# Nanobody design against the molybdopterin converting factor small subunit

The target is the small subunit of molybdopterin converting factor from an unclassified member of the Halobacteriales.

Target sequence: MRWKLFATLAETAGTSKLDVAADSAEPTLREAVDALLVAEPELETQLLDSEGELRSHIHLLCDGEDPFRAADGWETDVAAVDEIALFPPVTGG

Starting nanobody, the first baseline: QVQLVESGGGSVQPGESLRLSCQASGRISDNYIMAWYRQAPGKQRELVARISLLGYSDYGDSAWGRFTISRDNTRNTVYLQMTSLNVEDTAVYYCNGLFPPPDDKHIVRSYWGRGTQVTVSS

Predicted structure:
């Protein structure tokens, strides 16, 4: 999976773009995000709350579309997704 | 490489409890995520529970309020405590884990146990 990280997420990962390969045959969005977190564990507190849900100010786009609005959320099949983008909250500081 | 071994499955009556265990062995990095899935005959495999890197728990709808996942990092083991079991819980329960290899953390491997049968019948 190709990831595109913005702002503080890119600073935490040390890059704005990274590839995380996983050998799952039928990856869901949950599995893709978990593979990212295993590869870049410092992202977990920025992306997820204590219940494992996406933090309300984080935006996630699969090939430019929001899977929580236009697909099956965490259960979304991402096998055909080329890039997942993650946007942190925009703040004054 | 990593091996996952489940234990604790068996036959019980409705209302009883079981505790499943999954032990990971081999070349284990510090950063891994483990989960329990289950599959009943003729149905798709479904998430039962996952435990995050920080130890936070997430549950599938069928398990919520009845099952508890926990993790012992010193033994690389996850547990599934199942209570108030009913016939619909009859399935093969699979342990799954996501592990990066030590030499390239961006190549994450998915490992599955063989599964353990849980049967709930009167």
């Amino acid at each position: 999976m190709r990831w595109k990280l913005f702002a503080t997420l890119a600073e935490t990962a040390g890059t704005s773009k990274l590839d995380v390969a996983a050998d799952s045959a039928e990856p869901t969005l949950r599995e893709a995000v978990d593979a990212l977190l295993v590869a870049e564990p410092e992202l977990e507190t920025q992306l997820l709350d204590s219940e494992g849900e996406l933090r309300s100010h984080i935006h996630l786009l699969c090939d430019g579309e929001d899977p929580f609005r236009a697909a099956d959320g965490w259960e979304t099949d991402v096998a055909a997704v080329d890039e997942i983008a993650l946007f942190p909250p925009v703040t004054g500081g | 490489q990593v091996q996952l071994v489940e234990s604790g499955g068996g036959s019980v009556q409705p209302g009883e409890s079981l505790r499943l265990s999954c032990q990971a062995s081999g070349r284990i990095s510090d950063n891994y995520i483990m989960a329990w899935y289950r599959q009943a005959p003729g149905k798709q495999r479904e998430l039962v529970a996952r435990i995050s890197l920080l130890g936070y728990s997430d549950y599938g709808d069928s398990a919520w309020g009845r099952f508890t996942i926990s993790r012992d990092n010193t033994r690389n083991t996850v547990y599934l405590q199942m209570t108030s079991l009913n016939v619909e819980d009859t399935a093969v329960y699979y342990c799954n884990g996501l592990f990066p290899p030590p030499d390239d953390k961006h190549i994450v491997r998915s490992y599955w146990g063989r599964g353990t049968q849980v049967t709930v019948s009167s």

Everything below about structure and ranking comes from computed models of the complex, judged at the modelled interface, and none of it is measured. Residues are numbered sequentially along each chain, not by an antibody scheme.

## 1. I107L

The first mutant carries one substitution in CDR3, I107L. In the baseline, binder Ile107 makes only marginal contact with target Ala21. The mutant ranks level with the baseline, which stays in place. Leu107 meets Ala21 just as lightly as Ile107 did. The likely reason is that one aliphatic side chain of similar size replaces another at a spot that touches little of the target.

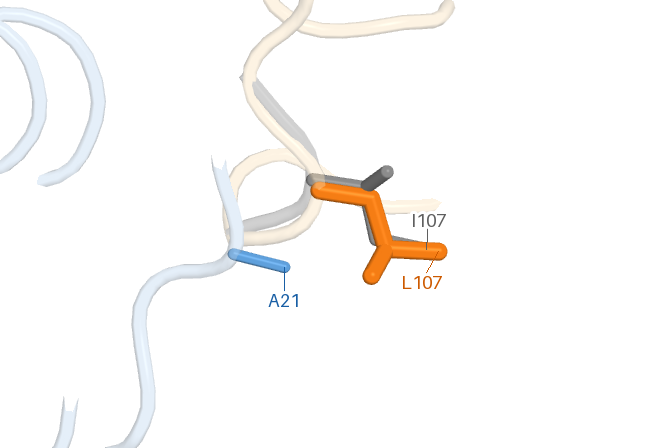
Close-up of I107L with the old side chain in gray, the new one in orange and target Ala21 in blue. Each close-up shows one of several predicted models, with close polar atoms joined by dashes; a bond that most other predictions lack is treated as absent in the text.

## 2. S57D

This mutant puts an acid into CDR2 with S57D. Binder Ser57 sits at the edge of the interface, grazing target Glu51. The substitution is predicted to leave affinity about where it was, so the baseline does not change. Asp57 still only grazes Glu51. Two acids near each other would normally repel, but here the contact is probably too slight for the added charge to count.

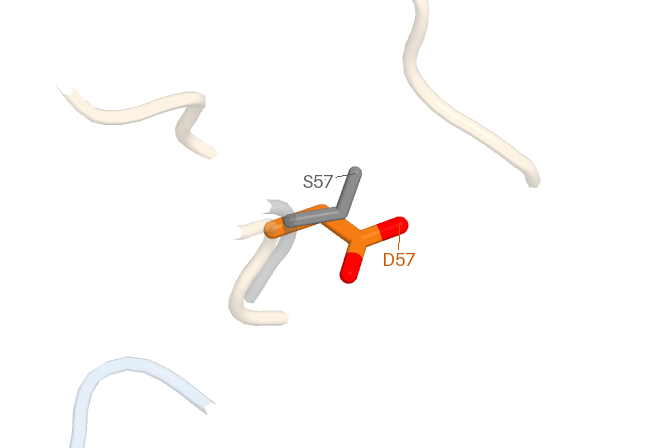
Close-up of S57D, with no target residue close enough to be drawn.

## 3. L54V, S110Y

Two substitutions come together: L54V in CDR2 and S110Y in CDR3. Binder Leu54 packs against target Glu44, while Ser110 uses its backbone to hydrogen-bond target Asp23. In silico, the pair neither outperforms nor underperforms the baseline, which is kept.

Val54 still packs against Glu44. Tyr110 keeps the backbone hydrogen bond to Asp23 and adds packing on target Ser24. Elsewhere, binder Tyr56 and Leu98 pick up some packing, but Leu53 loses a backbone hydrogen bond to Glu44 and Asp58 loses its salt bridge with target Arg30. These gains and losses may roughly cancel, though the pair cannot show what either substitution does alone.

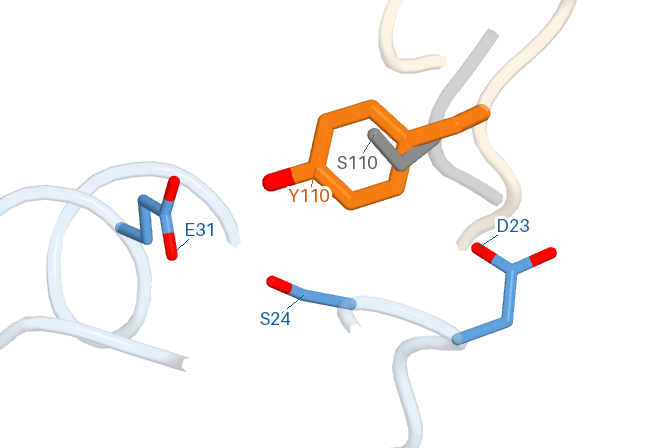
Close-up of S110Y with target Asp23, Ser24 and Glu31.

## 4. D58T

D58T removes a negative charge from CDR2. Binder Asp58 has a mixed position in the baseline: it forms a salt bridge with target Arg30 but also lies close to target Glu53, which carries the same charge as itself. The mutant ranks higher and becomes the new baseline.

Thr58 gives up the salt bridge, and its side chain hydrogen-bonds the backbone of target Glu51 instead. A plausible reading is that removing an acid from an acidic neighborhood is worth more than the lost pairing with Arg30.

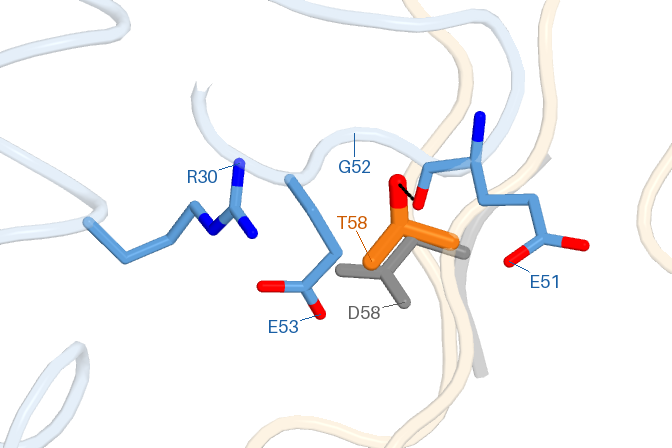
Close-up of D58T with target Arg30, Glu51, Gly52 and Glu53.

## 5. N31W, R50N

This mutant combines N31W in CDR1 with R50N in CDR2. Binder Asn31 packs on target Pro41. Arg50 packs on target Arg30 and Asp34 and forms a salt bridge with Asp34, despite sitting near the like charge of Arg30.

The pair is expected to reduce affinity by a wide margin, and the baseline stands. The model does not settle on a trustworthy placement for this mutant, so there are no new contacts to read. Asn50 has no charge with which to replace the salt bridge to Asp34, which may be part of the problem. The bulky Trp31 could also contribute, and the pair does not separate the two.

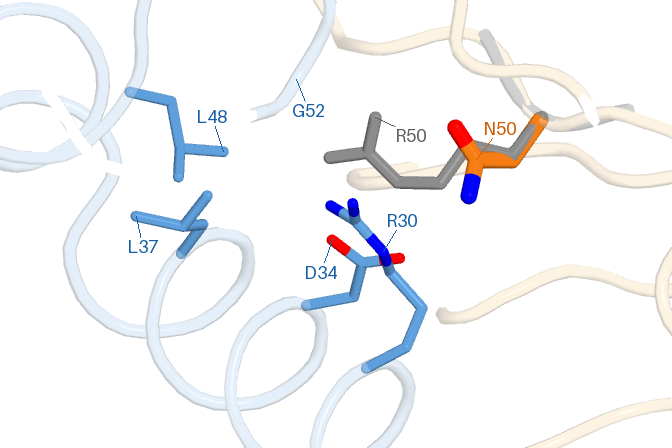
Close-up of R50N, laid onto the earlier design's pose, with target Arg30, Asp34, Leu37, Leu48 and Gly52.

## 6. Y32F, I107V

Here Y32F in CDR1 is joined by I107V in CDR3. Both old residues sit at the fringe: binder Tyr32 lightly meets target Val38, and Ile107 lightly meets Ala21. The mutant is predicted to bind about as well as the baseline, which is retained.

Phe32 and Val107 make the same faint contacts as their predecessors. Y32F removes a hydroxyl but keeps the aromatic ring, and I107V trims an aliphatic side chain slightly, so little probably changes where the target is concerned.

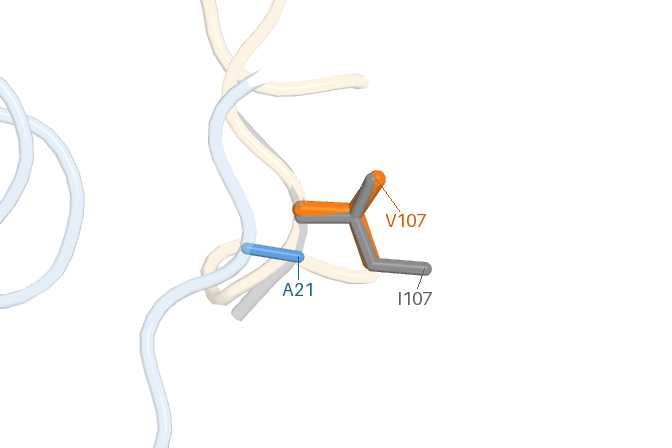
Close-up of I107V with target Ala21.

## 7. Y56N, S57A

Two neighbors in CDR2 change at once, through Y56N and S57A. Binder Tyr56 packs on target Ser50, and Ser57 skims target Ser50 and Glu51. The double mutant outperforms the baseline in silico and takes its place.

Asn56 still packs on Ser50, and Ala57 skims the same two residues as before. Several contacts elsewhere actually disappear: binder Asn31 no longer packs on Pro41, and Leu53 no longer packs on target Leu37 or Val38. The listed contacts therefore do not explain the gain, and the credit cannot be divided between the two substitutions.

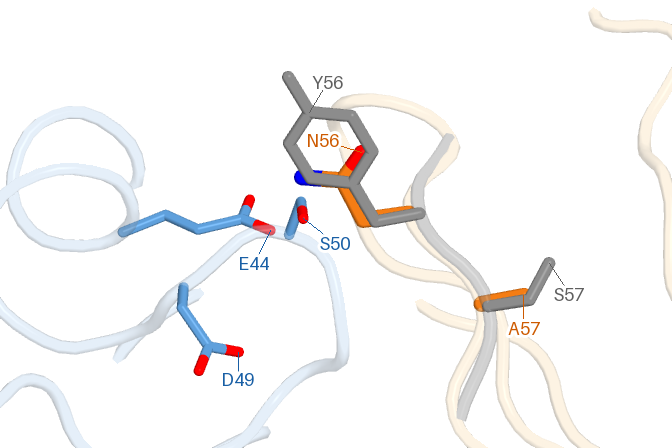
Close-up of Y56N and S57A with target Glu44, Asp49 and Ser50.

## 8. P100A, K105R

Both substitutions are in CDR3: P100A and K105R. Binder Pro100 packs on target Val38, and Lys105 forms a salt bridge with target Glu40. Together they are expected to enhance affinity, and the mutant becomes the baseline.

Ala100 is smaller and makes only slight contact with Val38. Arg105 keeps the salt bridge with Glu40, packs on target Ala39, and uses its side chain to hydrogen-bond the backbone of Ala39. The richer contacts at 105 may well outweigh the packing lost at 100, but the two changes are not tested apart.

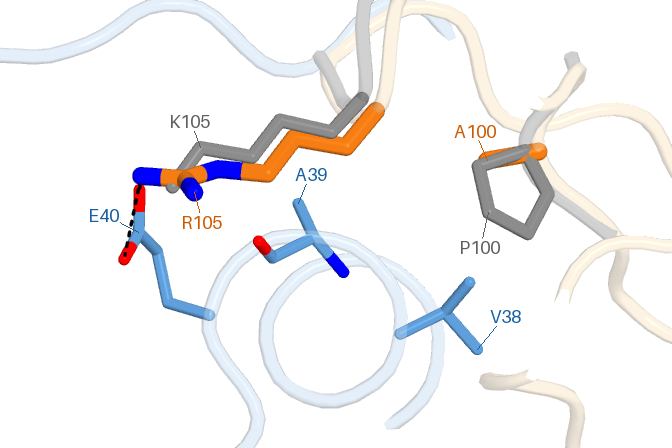
Close-up of K105R and P100A with target Val38, Ala39 and Glu40.

## 9. N31Y

N31Y places an aromatic residue in CDR1. In the current baseline, binder Asn31 makes just light contact with target Val38 and Pro41. The mutant ranks neither clearly higher nor clearly lower, and the baseline remains.

That is notable because the contacts look better on paper. Tyr31 packs on target Leu37, Val38 and Pro41 and hydrogen-bonds Glu44. In exchange, binder Leu53 loses its packing on Pro41, so part of the gain may simply be one residue taking over surface from another.

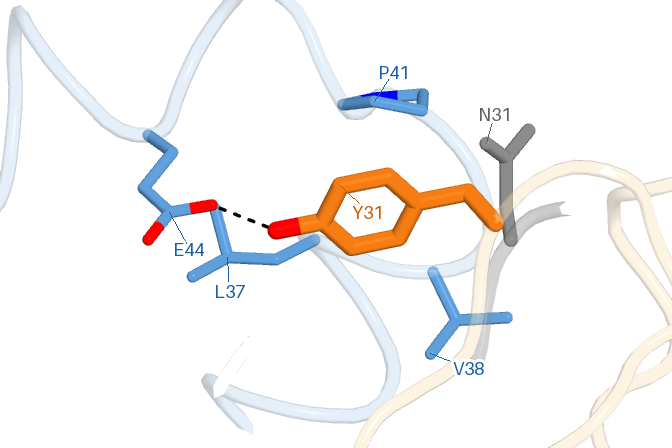
Close-up of N31Y with target Leu37, Val38, Pro41 and Glu44.

## 10. A57S, I107V

A57S returns the original serine to CDR2, and I107V appears again in CDR3. Binder Ala57 just reaches target Ser50 and Glu51, while Ile107 has its usual faint contact with Ala21. The mutant performs on a par with the baseline, which is unchanged.

Ser57 and Val107 reproduce the old contacts. Both positions lie at the margin, and changes this small in size or polarity probably have little to act on there.

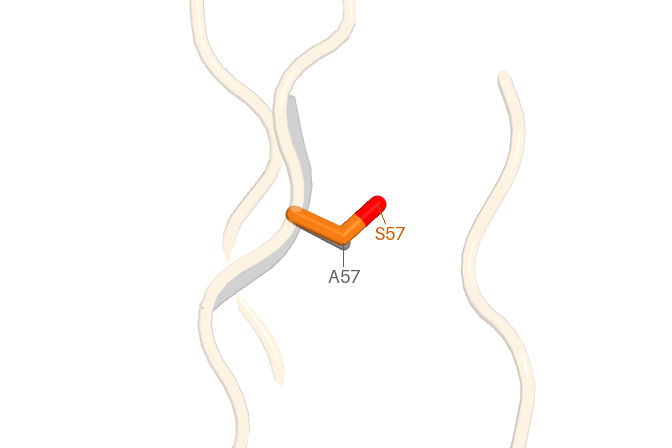
Close-up of A57S, with no target residue close enough to be drawn.

## 11. S52R, L98H

This mutant pairs S52R in CDR2 with L98H in CDR3. Binder Ser52 hydrogen-bonds target Glu44, and Leu98 packs on target Asp34. The pair underperforms in silico by a large margin, so the baseline holds.

The local contacts give no warning of this. Arg52 packs on Glu44 and forms a salt bridge with it, and His98 packs on target Glu31 and Asp34. The cost shows up around them: binder Arg50 loses its packing on Asp34, Leu54 its packing on Glu44, and Asn56 its packing on Ser50. A much larger side chain at 52 may disturb the neighboring CDR2 residues, but the more polar residue at 98 could be equally to blame.

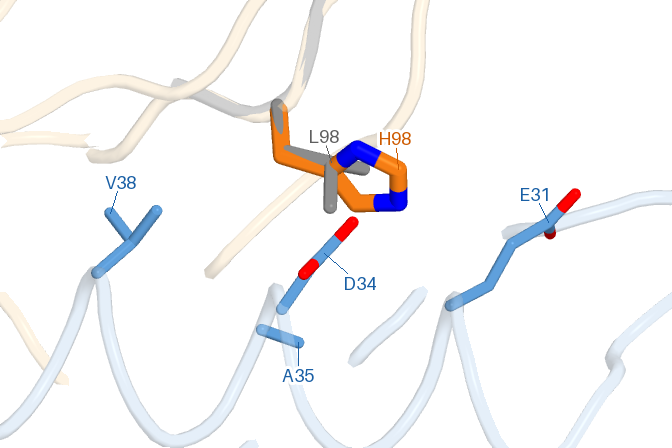
Close-up of L98H with target Glu31, Asp34, Ala35 and Val38.

## 12. P101A

P101A alters a CDR3 residue that has no steady contact with the target. The mutant nevertheless ranks higher and becomes the baseline.

Ala101 has no steady target contact either, and binder Arg105 even loses its packing on Ala39. Nothing in the contacts accounts for the improvement. Alanine restrains the backbone less than proline does, so an effect on the loop itself is possible, but that is only a guess.

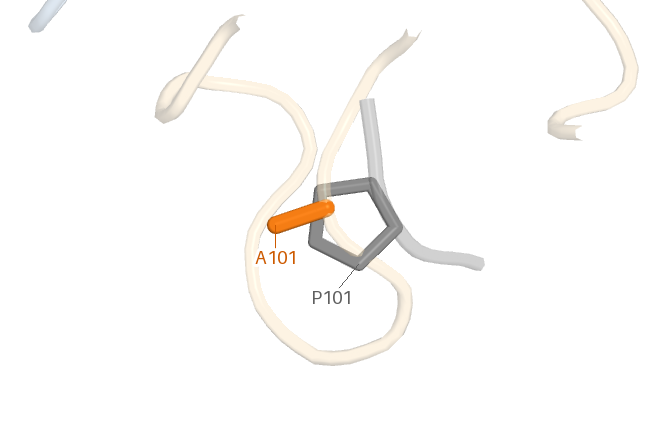
Close-up of P101A, with no target residue close enough to be drawn.

## 13. R109G

R109G strips away a whole side chain in CDR3. Binder Arg109 is only in passing contact with target Asp23, although their charges are opposite. The predicted affinity hardly moves, and the baseline stays.

Gly109 has the same slight contact with Asp23. The arginine's charge was apparently not doing much here, since no salt bridge is modelled between the two residues.

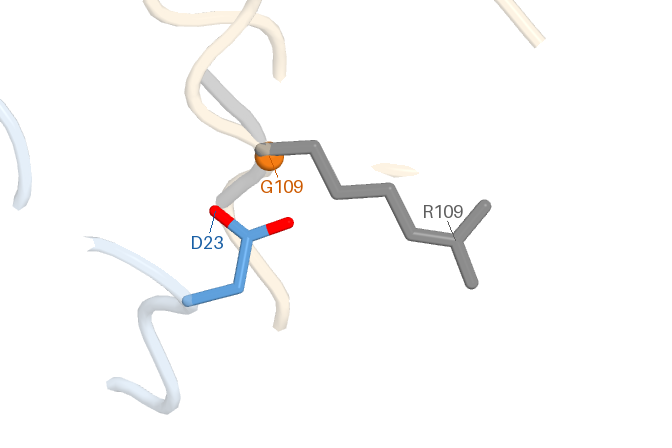
Close-up of R109G with target Asp23.

## 14. N56T

N56T exchanges one small polar residue for another in CDR2. Binder Asn56 hydrogen-bonds target Glu44 and packs on Ser50. The mutant comes out even with the baseline, which is kept.

Thr56 makes the same hydrogen bond to Glu44 and the same packing on Ser50. Similar size and polarity probably explain why the two are interchangeable here.

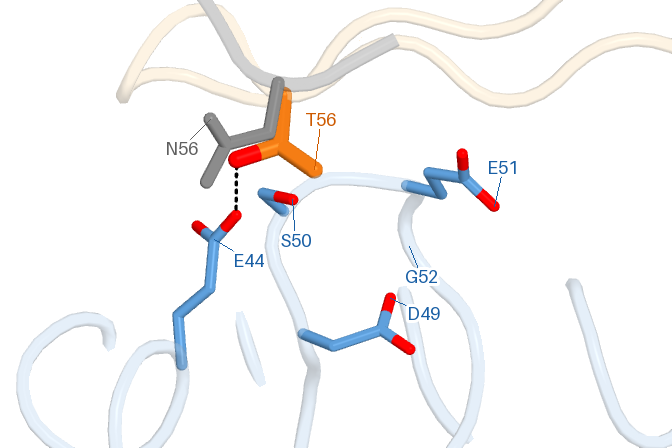
Close-up of N56T with target Glu44, Asp49, Ser50, Glu51 and Gly52.

## 15. T58A, R105Q

This mutant joins T58A in CDR2 with R105Q in CDR3. The side chain of binder Thr58 hydrogen-bonds the backbone of target Glu51. That of Arg105 hydrogen-bonds the backbone of Ala39, and the residue also forms a salt bridge with Glu40. The pair is expected to enhance affinity and becomes the baseline.

Ala58 loses its hydrogen bond but packs on target Gly52. Gln105 keeps the hydrogen bond to the backbone of Ala39 and replaces the salt bridge with a hydrogen bond to Glu40. Nearby, the side chain of Asn56 now hydrogen-bonds the backbone of target Asp49 and Gly52, while its packing on Ser50 and that of Arg50 on Asp34 are lost. The new Asn56 bonds may help, but the pair does not reveal which substitution matters more.

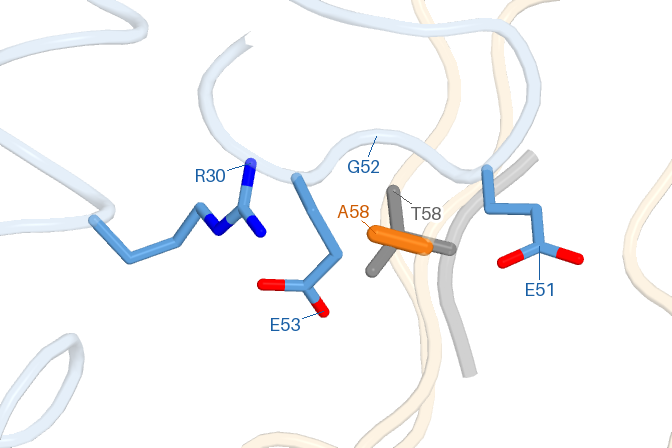
Close-up of T58A with target Arg30, Glu51, Gly52 and Glu53.

## 16. Y32T

Y32T removes the aromatic ring from CDR1 position 32, where binder Tyr32 has a glancing contact with target Val38. The mutant is predicted to match the baseline, which stands.

Thr32 touches Val38 no more and no less. With so little contact to begin with, losing the ring probably costs the interface little.

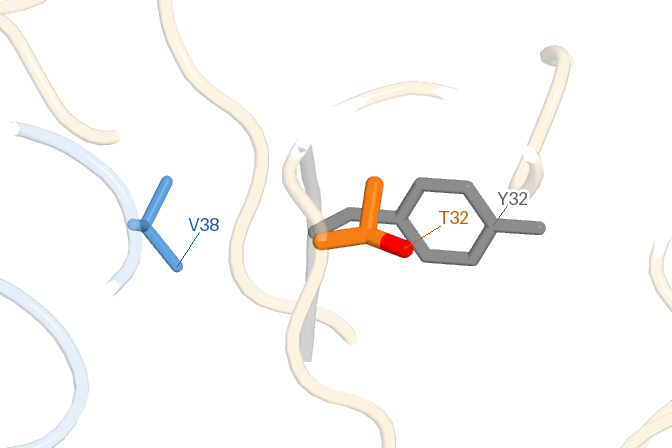
Close-up of Y32T with target Val38.

## 17. I107V, S110Q

I107V is combined with S110Q, both in CDR3. Binder Ile107 faintly contacts target Ala21, and Ser110 hydrogen-bonds Asp23 through its backbone. The mutant ranks alongside the baseline and does not replace it.

Val107 keeps the faint contact, and Gln110 keeps the backbone hydrogen bond. Since that bond does not depend on the side chain, a longer polar residue probably adds little.

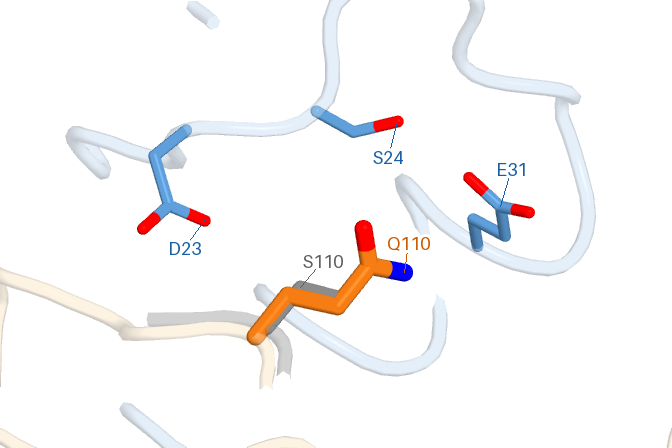
Close-up of S110Q with target Asp23, Ser24 and Glu31.

## The best design

The best design is the mutant from section 15. It differs from the starting nanobody by Y56N, S57A, D58A, P100A, P101A and K105Q, and it ranks far higher in the predictions.

Final sequence: QVQLVESGGGSVQPGESLRLSCQASGRISDNYIMAWYRQAPGKQRELVARISLLGNAAYGDSAWGRFTISRDNTRNTVYLQMTSLNVEDTAVYYCNGLFAAPDDQHIVRSYWGRGTQVTVSS

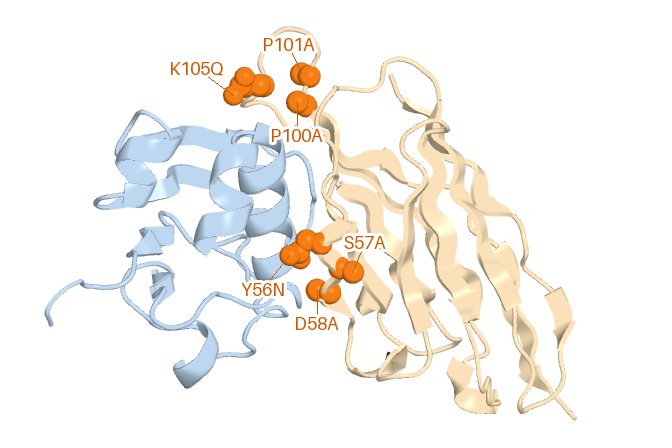
The whole final complex, with the target in pale blue, the binder in pale orange and the side chains that differ from the start as orange spheres.

## What this target wants from a binder

The predictions favor a binder that meets the target's acidic, partly hydrophobic surface with a few well-placed partners. In CDR2, Arg50 pairs with target Asp34 and is best kept: the one mutant without it falls far behind, although N31W came with it. Ser52 and Leu98 also deserve caution, because replacing them together with Arg and His is predicted to be very costly. More charge or more local contact is no guarantee of a better rank.

Position 56 suits a small polar side chain, with Asn and Thr ranking alike; the move away from Tyr was favorable but came with S57A. At position 58, the predictions favor avoiding an acid near target Glu53. Thr improves on Asp by itself, and Ala does well alongside R105Q. At position 105, a side chain that can hydrogen-bond the backbone of Ala39 and also engage Glu40 looks useful. Arg and Gln both do this, each in a favorable pair, so a positive charge does not seem essential.

In CDR3, Ala is favored over Pro at 101, for reasons the contacts do not show, and is acceptable at 100 within a favorable pair. His106 and Val108 form backbone hydrogen bonds with target Ala21, and Val108 and CDR1 Ile33 both pack on Val38. These three were never varied, so keeping them is a sensible default and not a tested lesson.

Positions 32, 57, 107, 109 and 110 tolerate the changes tried at them with little predicted effect, which leaves them free for other needs. At 110, the useful contact comes from the backbone. At 31, Tyr gains contacts but no rank.